# Reading a minibinder's interface with glutamate 5-kinase

The target was glutamate 5-kinase from Pseudomonadota, though the sequence used may cover only one domain of the protein.

Target sequence: MSLRDELQADIAEAFNDEDGLADAVTVFSCTREVVTGGYDPETGTTPQTTIGYQGRGVFGGFRSFEIDGARILATDTKLTAMQNEIWRVENGEVTNTPDAPQVDDIINGLTVMDVKQDPARVAWTCQLRRT

The site included a helix near the target's N-terminus, bearing L3, L7, I11, A14 and F15 alongside the acidic E6 and D10. It continued through a loop and short helix from E18 to A24, across strands carrying V58 and T80, and onto a loop from D118 to V122.

The binder was a helical protein of 94 residues that met this surface mainly with its third and fourth helices.

Starting binder: SSERKEFRKKLKIVFKKAAEIFLEAEEKGIDNIEEFEKKIEDIFDELGFDDDDVFDLLSIFKFLFNFYFNVVKDDEKLREKFLNFFEKKAEELN

Modelled complex:
């Protein structure tokens, strides 16, 4: 086990500790629309299904030097999502199937505009927008 | 072993120094992440960690710096708990 892995575990433990950093993280819910078949000319629709996943993370804003009014807006939300805590949800139950945020996912009613990963692979940084 | 004990001593110093760096950032209102990355990297070099350990430590501390500046610094309760994390880790490495 590498030093990085050991320190990641220590950080994860701190985020689970109510006397530690647990107050900084909240549970979030996600949906993703997946096309399941081809266009149906009789209904004018394309079949889709919704998959869900759940995670924990920290919601905040972008800093003033990050905001450019074009790609990143002052009203966008930054989500720092704990990478190893994102699991598929099936029939209302959290499973052991991992997932990760993707562009166009819906997290807590907001659209994922961009996803980046920190060098330590501790978290996903998501740019979220109300659309 | 003697090597493992020396490694733990180095890590203890890292966590103590990190707490000092975050306290300094608070006092000065500094939000330049690169400045704090340089300070902690200098400590890793001074302590003589090998390159793989330096890479791992820097990766973790880049996350911690971003977490501090984006989440912790404006929440006094979280700030205390964040600094206590470093003190607890330093004590565990005795």
């Amino acid at each position: 086990m590498s030093l990085r892995d050991e320190l990641q575990a220590d950080i994860a433990e701190a985020f689970n500790d109510e006397d530690g950093l647990a107050d900084a993280v909240t549970v979030f819910s996600c949906t993703r629309e997946v096309v399941t078949g081809g266009y149906d000319p009789e209904t004018g629709t394309t079949p889709q299904t919704t998959i869900g996943y759940q995670g924990r993370g920290v919601f905040g804003g972008f800093r003033s030097f990050e905001i450019d009014g074009a790609r990143i807006l002052a009203t966008d939300t930054k989500l720092t999502a704990m990478q190893n805590e994102i699991w598929r949800v099936e029939n209302g139950e959290v499973t052991n199937t991992p997932d990760a945020p993707q562009v166009d996912d819906i997290i807590n009613g907001l659209t994922v505009m961009d996803v980046k990963q920190d060098p330590a692979r501790v978290a996903w940084t998501c740019q979220l927008r109300r659309t | 072993s003697s090597e493992r004990k020396e490694f733990r001593k180095k890590l203890k110093i890292v966590f103590k120094k990190a707490a000092e760096i975050f306290l300094e950032a608070e006092e000065k209102g500094i939000d330049n992440i690169e400045e704090f990355e340089k300070k902690i990297e200098d400590i890793f070099d001074e302590l003589g960690f090998d390159d793989d350990d330096v890479f791992d430590l820097l990766s973790i501390f880049k996350f911690l710096f971003n977490f501090y500046f984006n989440v912790v610094k404006d929440d006094e309760k979280l700030r205390e708990k964040f600094l206590n994390f470093f003190e607890k880790k330093a004590e565990e490495l005795n």

All structures and outcomes here were computed, and none was measured in an experiment. Each candidate was made from the current lead, meaning the best design up to that point, and was compared with it.

## Around the target's N-terminal helix

The first candidate combined L57->Y, S59->V and K62->W in the binder's third helix. L57 had rested against the target's L3, S59 had lain against its A120, and K62 had only grazed its P119. Together, the mutations were predicted to impair binding severely. No reliable bound arrangement emerged, so there were no new contacts to examine. All the replacements were bulkier and may have crowded the interface, but none could be singled out. The starting design remained the current lead.

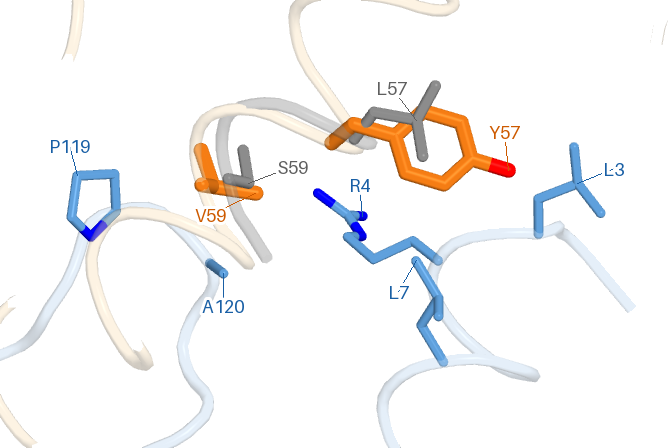
Binder mutations S59->V and L57->Y near target L3, R4, L7, P119 and A120, with old side chains in gray, new ones in orange and target residues in blue. The close-ups each come from a single predicted structure, whose polar contacts are dashed; the discussion ignores those that don't recur across predictions.

In the fourth helix, F85->V replaced an aromatic ring that had packed against the target's A14. Predicted binding was impaired, and the mutation was dropped. The valine still reached A14 and also touched the target's L21, but contacts disappeared farther away, including binder F15 with target L7 and binder L57 with target L3. The smaller side chain may have let the binder settle differently along the target's helix.

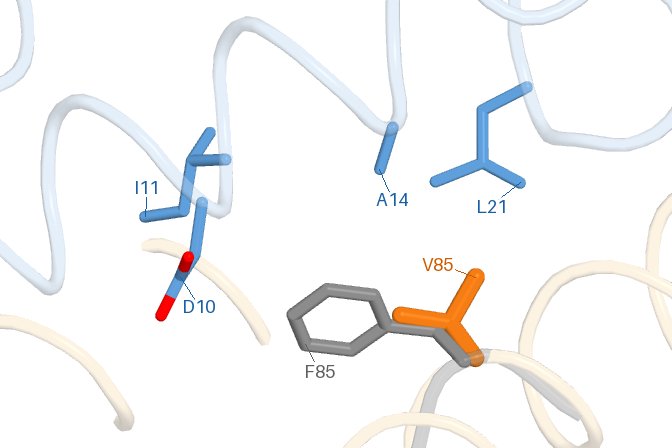
Binder mutation F85->V with target D10, I11, A14 and L21.

D53->G removed a third-helix side chain that had leaned on the target's L3. This candidate was predicted to impair binding sharply and was discarded. It could not be placed on the target with any confidence. Glycine makes a backbone more flexible and tends to destabilize helices, so the cost may have come from the binder's own structure as well as the missing contact.

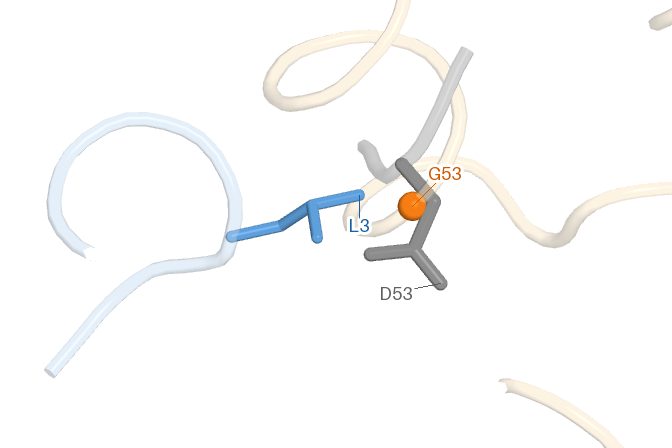
Binder mutation D53->G near target L3, with the variant laid onto the earlier design's pose.

One turn along, D56->L exchanged an aspartate that had packed against the target's L3 and R4 and hydrogen-bonded to the backbone of that arginine. The exchange was predicted to improve binding, and the candidate became the current lead. The leucine kept the packing and extended it to the target's L7. Nearby, binder S59 moved from the target's A120 to its D118 and V122, forming a hydrogen bond with D118, while binder D53 and L57 let go of L3. A nonpolar side chain probably suited this leucine-rich patch better than a carboxylate, which is costly to shield from water.

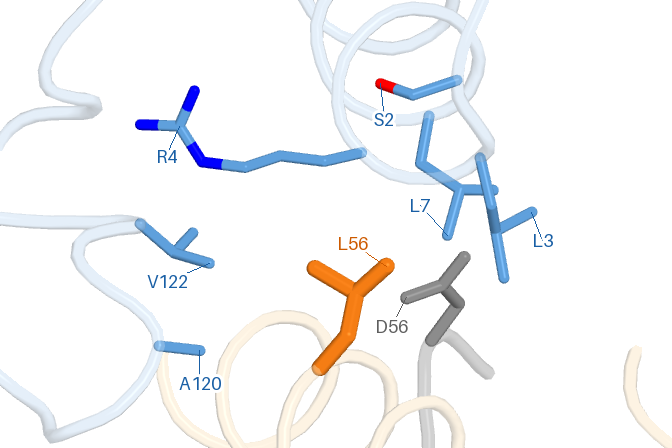
Binder mutation D56->L with target S2, L3, R4, L7, A120 and V122.

Near the binder's C-terminus, E92->D shortened an acidic side chain that had made no lasting contact with the target. It was predicted to improve binding and joined L56 in the current lead. The aspartate made no steady contact either. Elsewhere, binder K89 gained a salt bridge to target E6, binder F85 reached target I11 and binder I33 met target R63, while binder L56 lost target L7. Any benefit was presumably indirect, since the contacts at position 92 did not explain it.

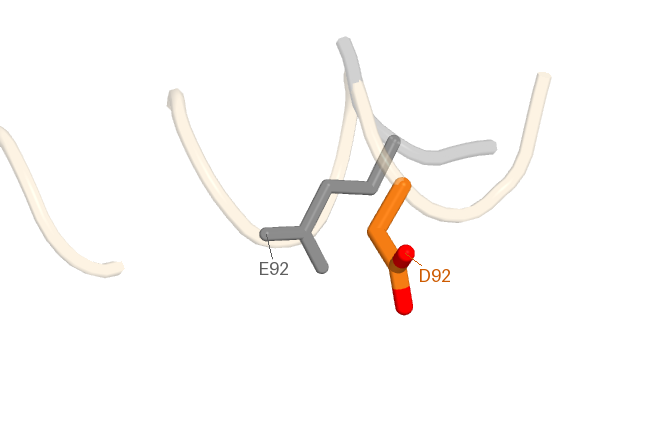
Binder mutation E92->D, with no target residue close enough to be drawn.

## The central pocket and its rim

F67->Y added a hydroxyl to a third-helix ring nestled among the target's F15, L21, A24 and V58. The prediction was a large impairment of binding, so phenylalanine stayed. The tyrosine kept all those neighbors and even hydrogen-bonded to the backbone of L21, but the binder's F15 lost target L7 and its L56 lost target L3. The new bond may not have repaid the cost of fitting a polar group into a hydrophobic pocket.

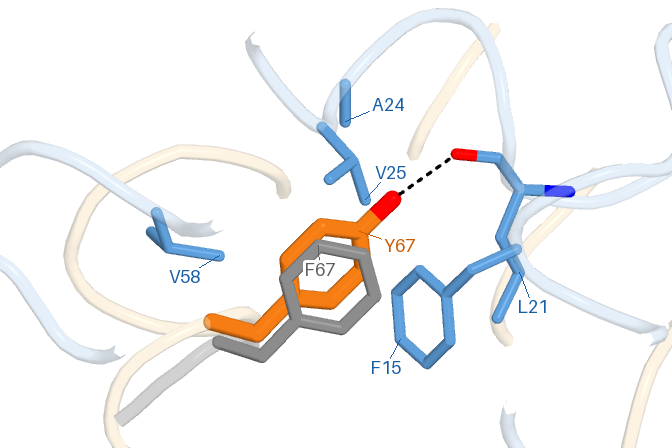
Binder mutation F67->Y with target F15, L21, A24, V25 and V58.

Next door, N66->L replaced an asparagine that had hydrogen-bonded to T80 on one of the target's strands. This mutation was predicted to impair binding heavily and was not kept. The modelling gave no trustworthy complex. Leucine is close to asparagine in size but its side chain cannot form hydrogen bonds, which suggested that a well-placed polar group mattered here.

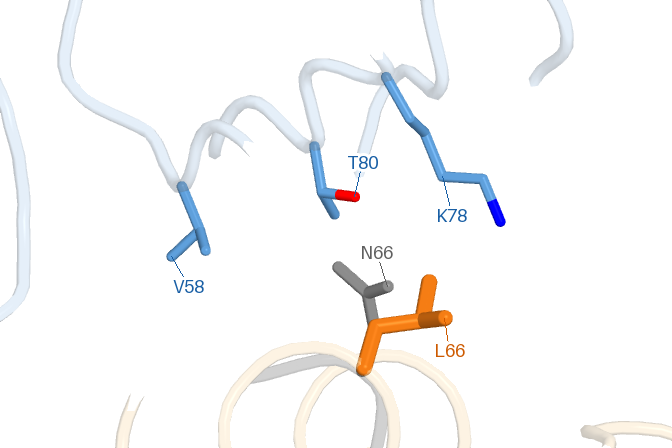
Binder mutation N66->L with target V58, K78 and T80.

Another candidate brought together V71->K, D75->N and K81->N. In the current lead, V71 had touched the target's A24, D75 had sat in a binder loop without a steady partner, and K81 had lain against the target's D19 and G20. The set was predicted to improve binding, and all three mutations were carried forward. K71 packed against both A24 and V58 of the target, while N75 still had no steady contact. N81 stayed against G20 and hydrogen-bonded to the backbone of D19 and G20. A short amide is well suited to exposed loop backbone, and lysine's long stem can cover nonpolar surface, but the gain could not be assigned to any one change.

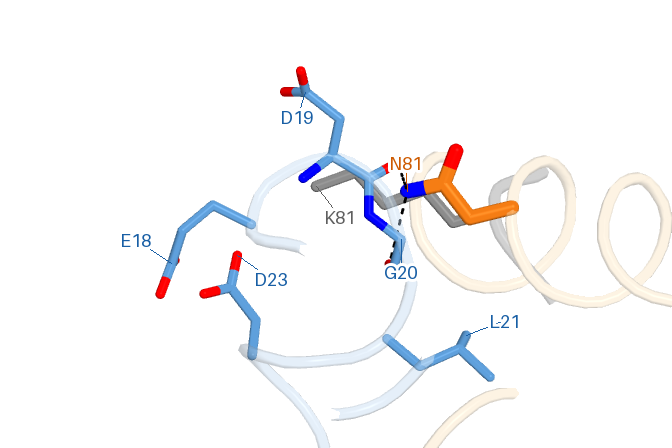
Binder mutation K81->N with target E18, D19, G20, L21 and D23.

N66->Q, N81->K and K89->V were then made together. N66 had bonded to the target's T80, N81 had held the backbone of its D19 and G20, and K89 had formed salt bridges with its E6 and D10. Binding was predicted to be greatly impaired, and the current lead stood. Q66 kept the bond to T80. K81 traded the backbone bonds for a salt bridge to the target's D23, and V89 had no steady contact. The lost polar interactions were plausible causes, though this candidate alone could not separate them.

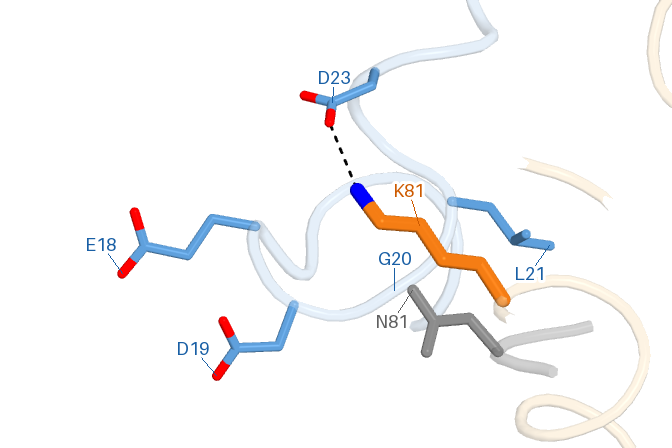
Binder mutation N81->K with target E18, D19, G20, L21 and D23.

The following candidate carried F65->W, K71->Q and N81->L. F65 had just brushed the target's R63, K71 had covered its A24 and V58, and N81 had bonded to its loop backbone. This combination was predicted to impair binding markedly and was set aside. W65 found no steady partner, Q71 retained only A24, and L81 touched G20 without hydrogen bonding. The binder's R8 also lost a salt bridge to target E6, and its D31 lost a backbone hydrogen bond to target R63. Losing the N81 bonds may have contributed, but that change was not isolated.

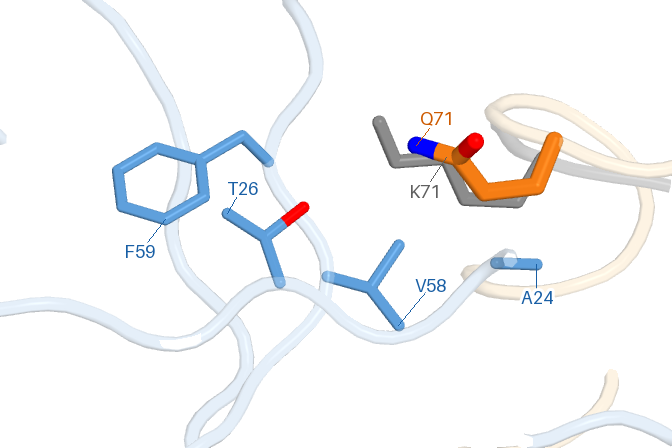
Binder mutation K71->Q with target A24, T26, V58 and F59.

## Beside the target's E6 and D10

K89->V was next made alone, replacing the fourth-helix lysine that had paired with the target's E6 and D10. A steep impairment of binding was predicted, and the lysine was retained. Valine again made no lasting contact, and binder F85 lost target D10 while binder F63 lost target V58. A new salt bridge from binder R4 to target E6 did not make up the difference. This acidic patch appeared to need a long, positively charged partner at position 89, and its removal could have accounted for much of the decline in the earlier combination containing V89.

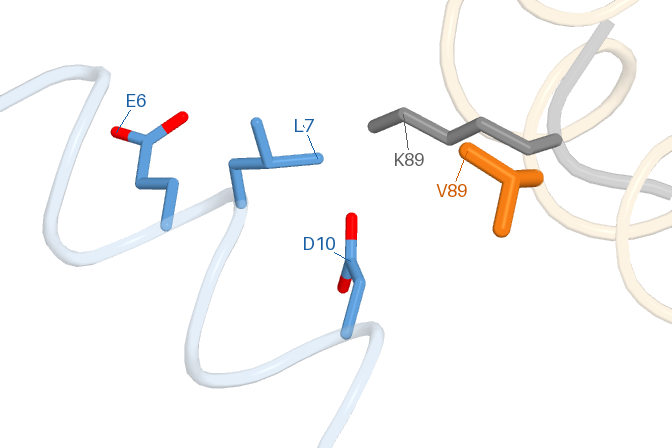
Binder mutation K89->V with target E6, L7 and D10.

L93->F enlarged a residue near the binder's C-terminus that had only skimmed the target's E6. Predicted binding was essentially unchanged, so the current lead kept its leucine. The ring came lightly against the target's L3, E6 and L7, and binder D92 moved close to the like-charged E6. Such glancing contacts probably buried too little surface to matter.

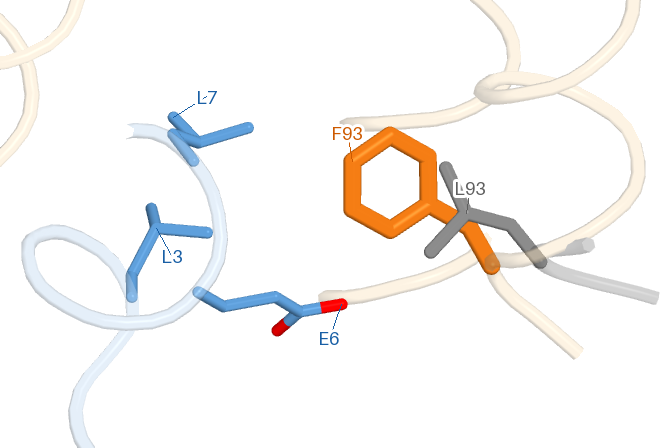
Binder mutation L93->F with target L3, E6 and L7.

## Across the strands and back to L21

In the third helix, N70->H changed a residue that had rested on the target's G60. The candidate was predicted to bind about as well as the current lead and was not adopted. Histidine kept that contact and added a hydrogen bond to the backbone of the target's G61. At the edge of an interface, such a bond may do little more than replace one made to water.

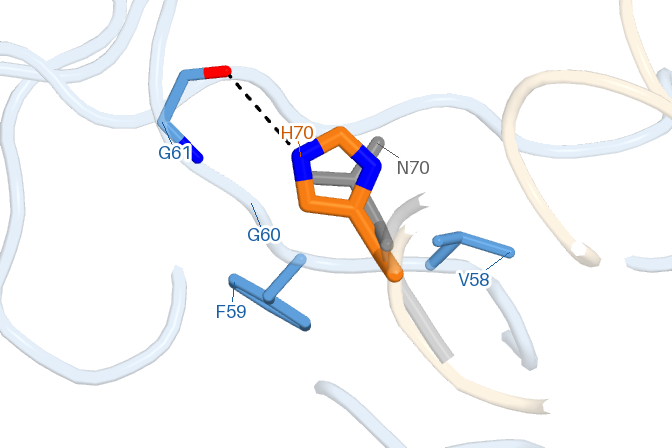
Binder mutation N70->H with target V58, F59, G60 and G61.

N66->Q, now on its own, added a methylene to the side chain that had bonded to the target's T80. It was predicted to impair binding, leaving asparagine in place. This time the glutamine missed T80 and only grazed the target's V58 and K78, while binder N70 shifted from target G60 to V58. Since Q66 had reached T80 in the earlier combination, the bond seemed possible but less dependable. Taken with the leucine result, this suggested that both length and polarity counted at position 66.

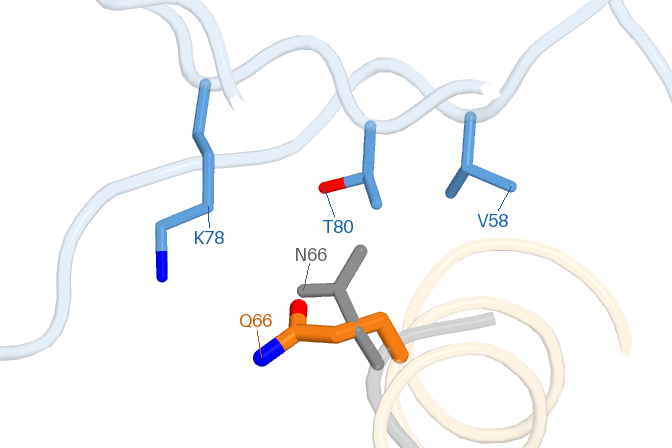
Binder mutation N66->Q with target V58, K78 and T80.

F82->R substituted a fourth-helix ring that had packed against the target's L21. The mutation was predicted to impair binding drastically and was rejected. No convincing docked structure was obtained. A charged group was probably a poor replacement for a broad nonpolar face against leucine.

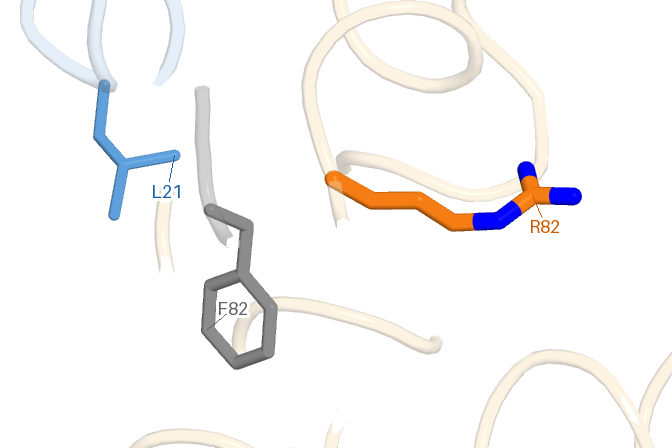
Binder mutation F82->R with target L21.

F82->I offered the target's L21 a branched aliphatic side chain in place of the same ring. Here too, binding was predicted to be strongly impaired, and the current lead was unchanged. The binder's position on the target was again uncertain. Hydrophobicity alone was apparently insufficient, and the size and flat shape of phenylalanine may have supported both the contact and the binder's own packing.

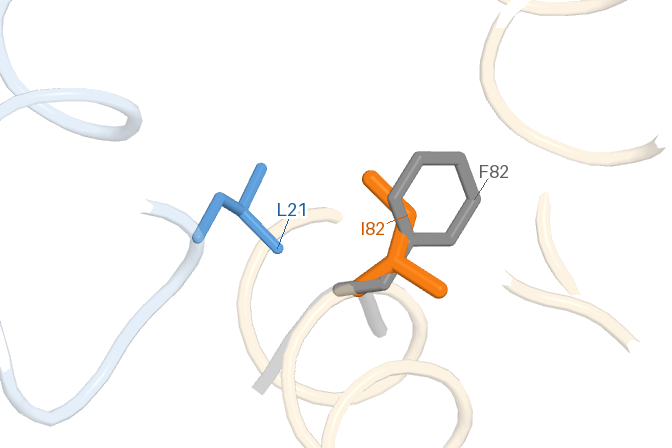
Binder mutation F82->I with target L21.

## What the predictions favor at this site

The best design overall carried D56->L, V71->K, D75->N, K81->N and E92->D. It was predicted to bind far better than the starting design, and its interface was modelled with confidence.

Final binder: SSERKEFRKKLKIVFKKAAEIFLEAEEKGIDNIEEFEKKIEDIFDELGFDDDDVFLLLSIFKFLFNFYFNKVKDNEKLRENFLNFFEKKAEDLN

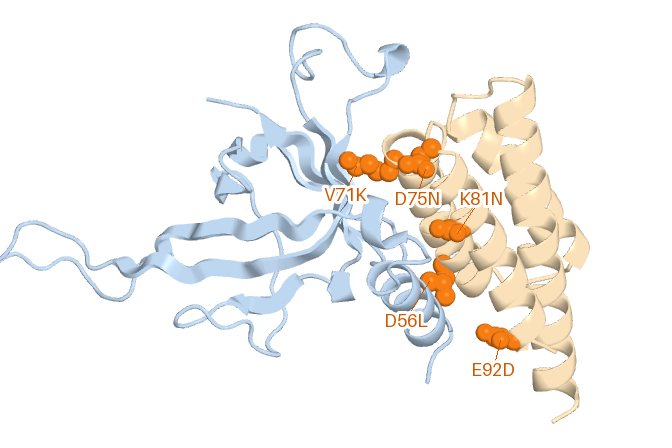
The whole final complex, with the target in pale blue, the binder in pale orange and the side chains that differ from the start as orange spheres.

The predictions favored a nonpolar center built on the binder's third and fourth helices. That meant leucine at 56 beside the target's L3, phenylalanine at 67 among its F15, L21, A24 and V58, phenylalanine at 82 against its L21, and phenylalanine at 85 over its D10, I11 and A14. Binder I60, F63, L64 and L78 completed this surface, although they were never varied.

Around that center, the predictions favored polar side chains of the right reach: asparagine at 66 for the target's T80, and lysine at 89 for its E6 and D10. Binder N81 against the target's D19 and G20 backbone and binder K71 over its A24 and V58 were supported only as part of a group with N75. Aspartate at 92 was preferred without a direct contact, while the substitutions at 70 and 93 made little difference.

The changes to avoid, by these predictions, were glycine at 53, a hydroxyl on the ring at 67, replacement of the rings at 82 or 85, a longer or nonpolar residue at 66, loss of the charge at 89, and added bulk at 57, 59 and 62 together.